The target was a DUF4314 domain-containing protein from Bacillota, with this sequence: MNIIHPEILKSLKNYYTPGTRVVLVMMNDPYTKLQPGAKGTVTGVDDMGTIHVSWDSGSSLGVAYGEDSCKKIEE

The starting binder was a 91-residue miniprotein: SNIKEDKKKLAEFKAAEKAGDPEGAMKVLMEFLKNNPDERPRFTIQIELAEHQKNDPEEMKAFVSLIADMMQKAIERKKAAEAAAKKHHHQ

Computed backbone of the complex, before any changes:
């Protein structure tokens, strides 16, 4: 398990604040039904750098920094 | 082989950061990703964060180091894929 660089973790938490709307860009989980383009709302970022998202589909899969990716949506 | 061009872009990226040119570094990264479109999604969060913190030198330094490592790994993935393709050519 990799320790995330503290400055990067700080930036993740400051950028992906709770309530931030995101769109899924890439998910490396072969068991998920989530597809690129799925939209959700950030609920928080943990100390491992995982961006926790409440997806509009009902899923709560996290976006793992360094494995998955999402993009902030501007309304 | 465009692997040589990819390595040149990585060196240019590091040089732009060392010269204190974060806009130049991001331009080089975008050129690298144009040549490596399969890798572009992996860089989405890092690009957004790097653009958000252009005004903080210590955060920018951390992001340049991370992005350079990711570019190196992208080059390694391409090299491995090309090697695998050559092997399957003679099945």

The site ran from a target helix bearing E7, I8, S11, L12 and Y15, across loop residues such as Y16 and Y65, to strands carrying V25, M26 and S69 through K72. The binder faced it with its third and fourth helices. All structures and outcomes here were computed, by predicting each complex and assessing its interface, and none was measured. Each variant was compared with the best design so far, the baseline.

The first variant combined Q to Y at position 53, E to K at position 58 and F to L at position 63, and predicted binding was stronger. On helix 3, Q53 had only grazed the target's S11, whereas tyrosine rested against it and hydrogen-bonded to its backbone. On helix 4, K58 formed a salt bridge with the target's E7, where glutamate had made no lasting contact. L63 gave up the phenylalanine's packing against target I8 and S11, only brushing I8 and Y65. No single mutation could take the credit, and all three entered the baseline.

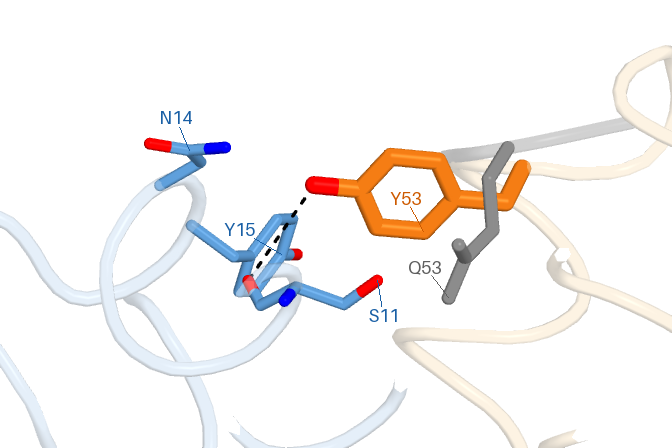
Q to Y at position 53, with the old side chain in gray, the new one in orange, and target S11, N14 and Y15 in blue. In every panel, a dashed line is a polar contact in that particular model; the text follows the consensus of the predictions, so the two can differ.

M to A at position 70 weakened predicted binding. This methionine on helix 4 had just reached the target's loop residue G66, and alanine had no steady contact with the target. The long, flexible side chain may have covered some useful surface, although so light a touch was only a partial explanation.

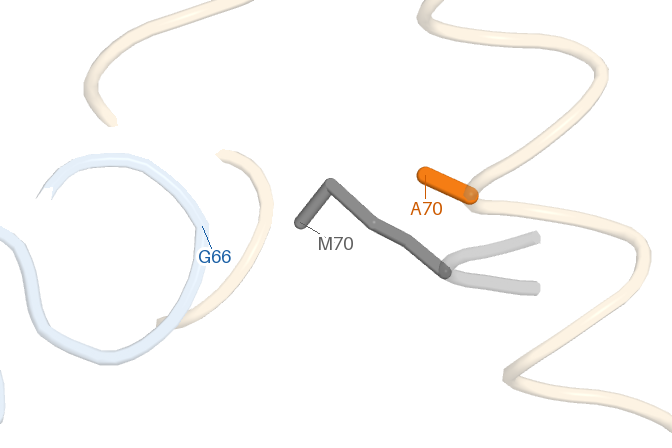
M to A at position 70, beside target G66.

With M to S at position 70, predicted binding was also weaker. Serine lost touch with the target's G66 just as alanine had, and its hydroxyl found no partner across the interface. Since a small polar residue and a small nonpolar one both fell short, length probably mattered, and methionine stayed.

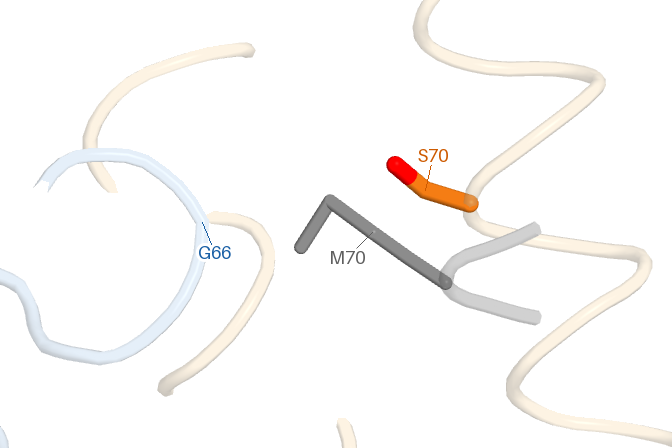
M to S at position 70, beside target G66.

E to V at position 59 gave stronger predicted binding. The glutamate, on helix 4, had packed against target E7 and S11 and hydrogen-bonded to S11, but it also held its negative charge close to that of E7. Valine touched both only lightly, while the binder's L49 gained contact with target S11, and its L63 with target I8. Relief from charge repulsion, perhaps helped by that neighboring packing, apparently outweighed the lost hydrogen bond. V59 was carried forward.

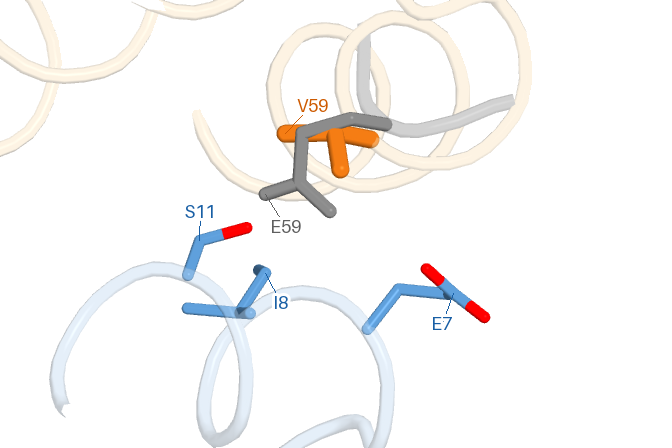
E to V at position 59, with target E7, I8 and S11.

Predicted binding became weaker with Y to I at position 53. Tyrosine had both packed against the target's S11 and bonded to its backbone, whereas isoleucine scarcely reached it. The binder also lost packing against target V25 and I8. A shorter, branched side chain seemed a poor substitute for the broad ring, so the baseline kept tyrosine.

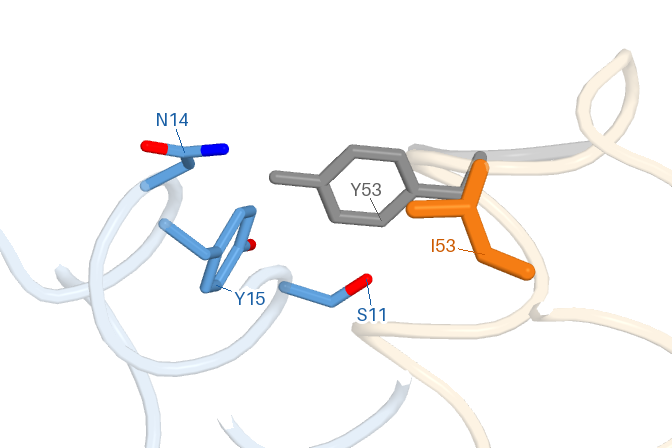
Y to I at position 53, near target S11, N14 and Y15.

T to D at position 44, on helix 3, led to weaker predicted binding. Threonine had lain against V25 and K71 on the target's strands. Aspartate kept only the contact with K71, and formed no salt bridge despite their opposite charges. The binder's P41 picked up contact with V25, but trading threonine's methyl group for a charge beside a nonpolar residue was probably costly. T44 remained.

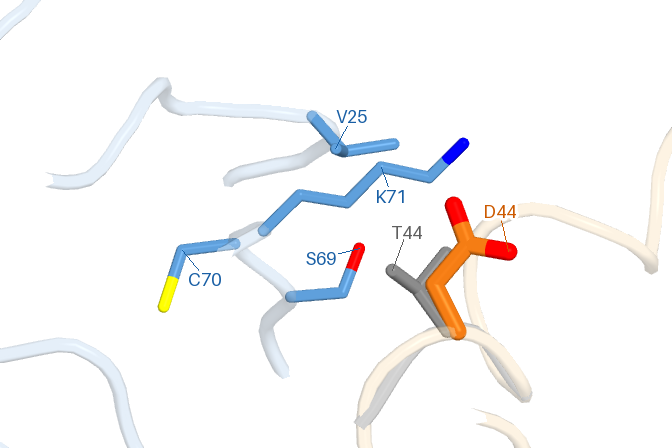
T to D at position 44, facing target V25, S69, C70 and K71.

I to T at position 45 made predicted binding much weaker. This isoleucine on helix 3 sat in the middle of the interface, against target Y16 and S69. Threonine packed against target Y16 and Y65 and even added a hydrogen bond to the backbone of C70. The likely lesson was that nonpolar bulk mattered more here, because a hydroxyl entering an interface must give up its bonds to water, and a new bond may barely repay that cost. The mutation was dropped.

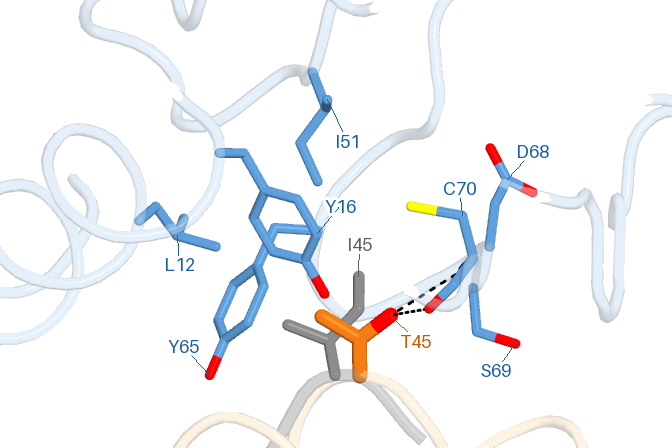
I to T at position 45, among target residues including Y16, Y65, S69 and C70.

I to W at position 45 left predicted binding about the same. Tryptophan kept the contact with target Y16, lost S69, and reached I8, L12 and Y65. The site thus seemed to have room for a much larger hydrophobic side chain, though the wider reach brought no net benefit. Together with the threonine result, this suggested that nonpolar character mattered more than exact shape. Isoleucine stayed in the baseline.

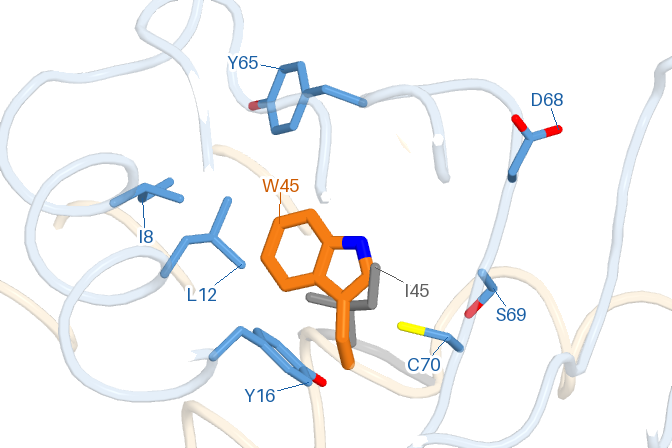
I to W at position 45, among target residues including I8, L12, Y16 and Y65.

The next variant joined P to I at position 41, Q to E at position 46 and L to Y at position 49, and predicted binding was far weaker. In the baseline, P41 had rested on the target's M26 and made a backbone hydrogen bond to its S69. Q46 had brushed target Y65, and L49 had nestled against target S11, L12 and Y15. The variant could not be placed reliably on the target, so its new contacts were unknown. Crowding at position 49, an added charge, or the loss of proline's backbone constraint could each have contributed. None of the three was kept.

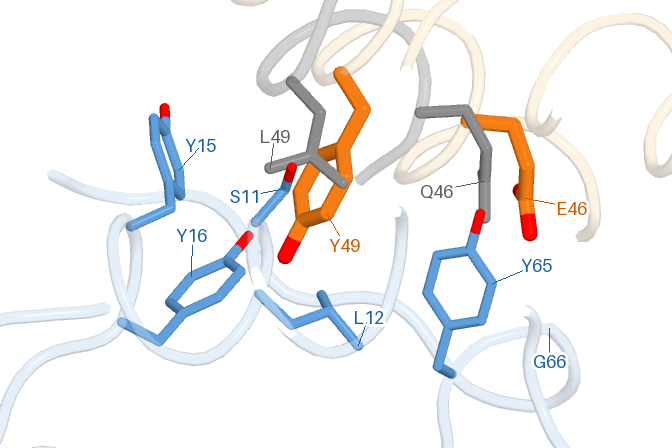
L to Y at position 49 and Q to E at position 46, with target residues including S11, L12, Y15 and Y65.

Combining P to R at position 41, E to F at position 48 and Y to F at position 53 also weakened predicted binding greatly. The binder's E48 had packed against target Y15 and K71 while hydrogen-bonding to Y16 and the backbone of K72, bonds that a phenylalanine side chain cannot make. Again no trustworthy arrangement of the complex emerged, and the variant was set aside. This combination and the previous one both replaced P41, which cast suspicion on that change without isolating it.

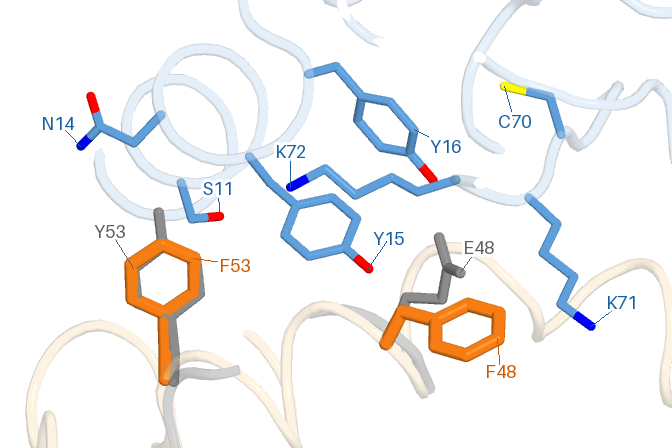
E to F at position 48 and Y to F at position 53, with target residues including S11, Y15, Y16, K71 and K72.

After K to V at position 58, predicted binding was essentially unchanged. In this baseline the lysine packed against the target's E7 without the salt bridge seen earlier, and valine packed there too. A positive charge therefore seemed dispensable at this position, at least once the neighboring glutamate at binder position 59 was gone. With nothing gained, K58 was retained.

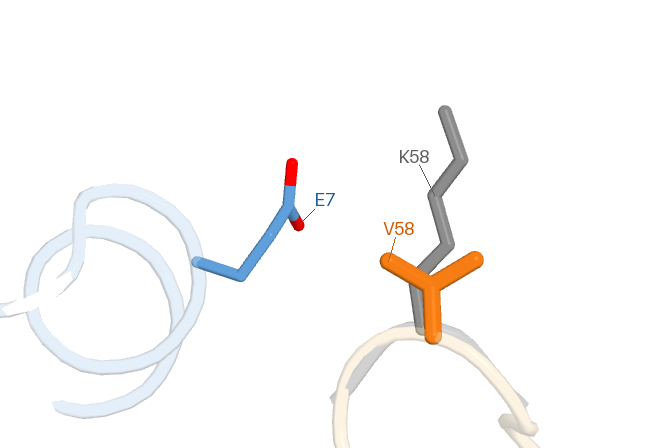
K to V at position 58, beside target E7.

Y to F at position 53, this time alone, strengthened predicted binding. Phenylalanine still lay against the target's S11, although removing the hydroxyl ended the hydrogen bond to its backbone, and the binder's V59 now settled against S11 as well. The ring appeared to be the useful part, and it may have fitted more easily without a polar tip to satisfy. F53 joined the baseline, showing how a helpful mutation can be hidden inside an unfavorable combination.

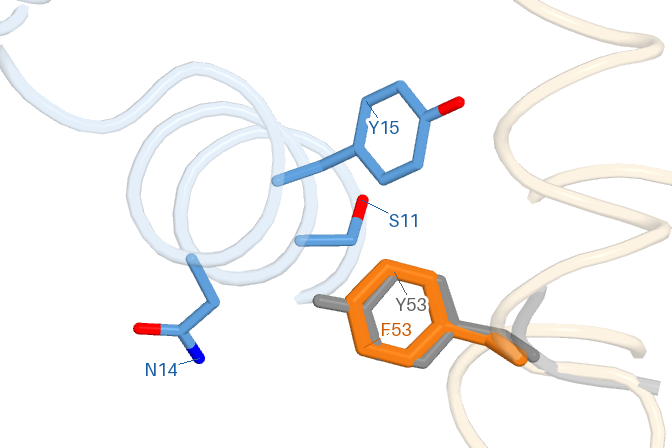
Y to F at position 53, near target S11, N14 and Y15.

H to V at position 52 produced weaker predicted binding. Both side chains reached from helix 3 to the target's Y15, so the contacts alone did not explain the difference. Histidine's flat ring may have matched the tyrosine better than a small branched group could, and it stayed.

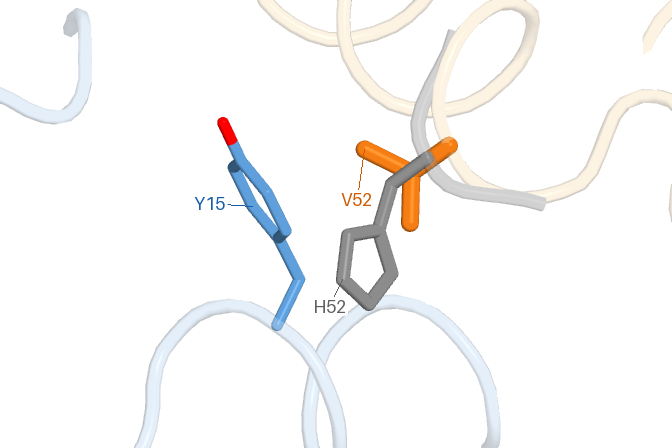
H to V at position 52, against target Y15.

Predicted binding was weaker for E to V at position 48. Valine kept the packing against target Y15, but lost the contact with K71 and the hydrogen bonds to Y16 and the K72 backbone. The binder's T44 also came away from target K71. Unlike the glutamate at position 59, this one had a lysine for a neighbor, and its length and polar tip seemed well matched to the site. E48 was preserved.

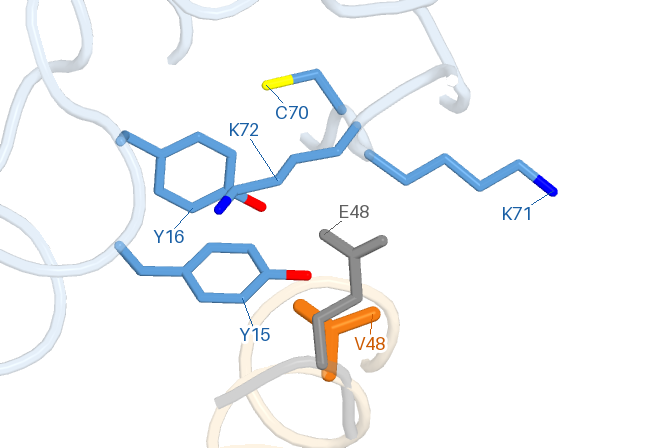
E to V at position 48, with target Y15, Y16, C70, K71 and K72.

L to F at position 63, a return to the starting residue, made predicted binding far weaker. Leucine had packed against target I8, and phenylalanine reached both I8 and S11. However, the binder's L49 and V59 both lost their hold on S11, suggesting that the larger ring displaced its neighbors. Leucine was kept. It may also have helped the first variant, although its surroundings had changed since then.

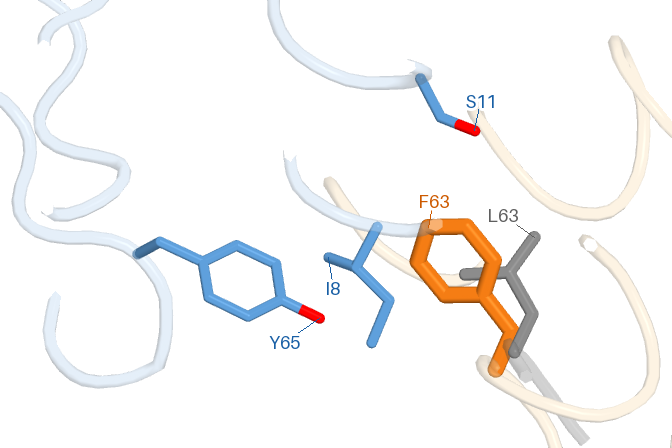
L to F at position 63, near target I8, S11 and Y65.

With L to S at position 66, on helix 4, predicted binding grew stronger. Leucine had lain against target I8 and Y65. Serine let go of I8 but stayed against Y65 and hydrogen-bonded to it. The binder's Q46 also gained packing on that tyrosine, while its L63 lost contact with target I8. A small polar side chain plausibly let the binder sit more snugly around the tyrosine, and S66 was adopted.

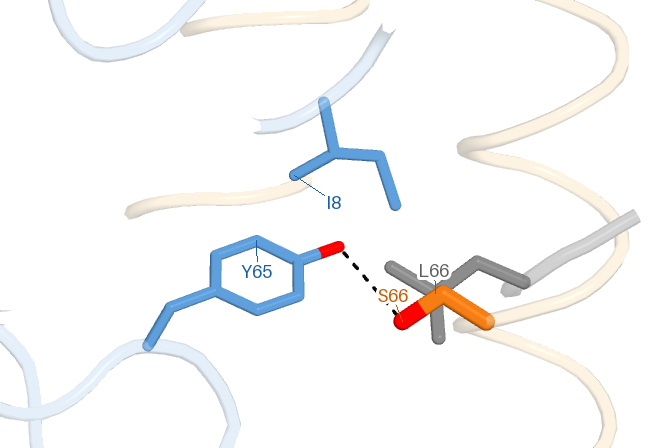
L to S at position 66, with target I8 and Y65.

F to I at position 53 weakened predicted binding. Phenylalanine had packed against the target's S11, which isoleucine only skimmed, and the binder's V59 shifted its contact from target S11 to E7. Isoleucine had now fallen short of both aromatic residues, supporting the idea that a ring suited this position. F53 stayed.

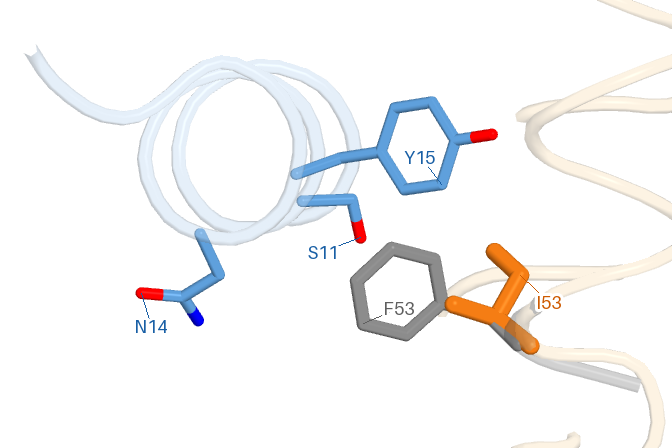
F to I at position 53, near target S11, N14 and Y15.

The best design overall was therefore the baseline carrying F53, K58, V59, L63 and S66. Its predicted binding was far stronger than that of the starting binder, and its interface was modelled with confidence. Its sequence was: SNIKEDKKKLAEFKAAEKAGDPEGAMKVLMEFLKNNPDERPRFTIQIELAEHFKNDPKVMKALVSSIADMMQKAIERKKAAEAAAKKHHHQ

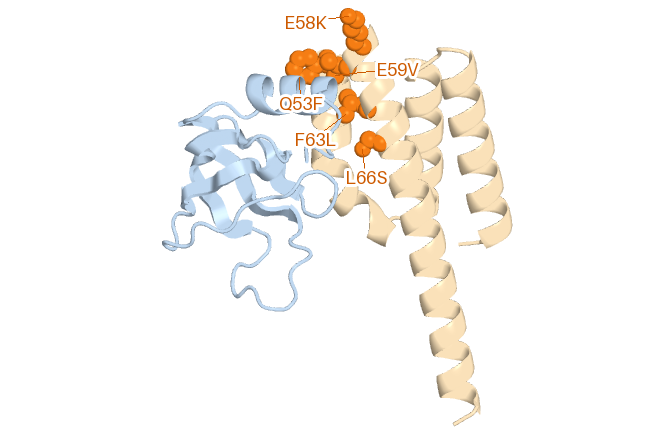
The whole final complex, with the target in pale blue, the binder in pale orange, and side chains that differ from the start as orange spheres.

Taken together, the predictions favored an interface carried largely by helix 3. They called for a sizeable hydrophobic residue at position 45 against target Y16, and a glutamate at 48 bonding to target Y16 and the K72 backbone. They preferred threonine at 44 beside target K71, histidine at 52 against target Y15, and an aromatic ring at 53, best of all phenylalanine, over target S11. The binder's P41 and L49 looked worth preserving, although neither was changed alone.

On helix 4, the predictions favored an uncharged valine at 59, leucine at 63, a small hydrogen-bonding residue at 66 for target Y65, and a long side chain at 70 reaching target G66. Position 58 accepted either lysine or valine. The choices to avoid were negative charge at 44 or 59, a small polar residue at 45, valine at 48 or 52, isoleucine at 53 and a bulky ring at 63. Extra contacts and hydrogen bonds did not reliably strengthen predicted binding, and their value seemed to depend on how well each side chain suited its neighbors.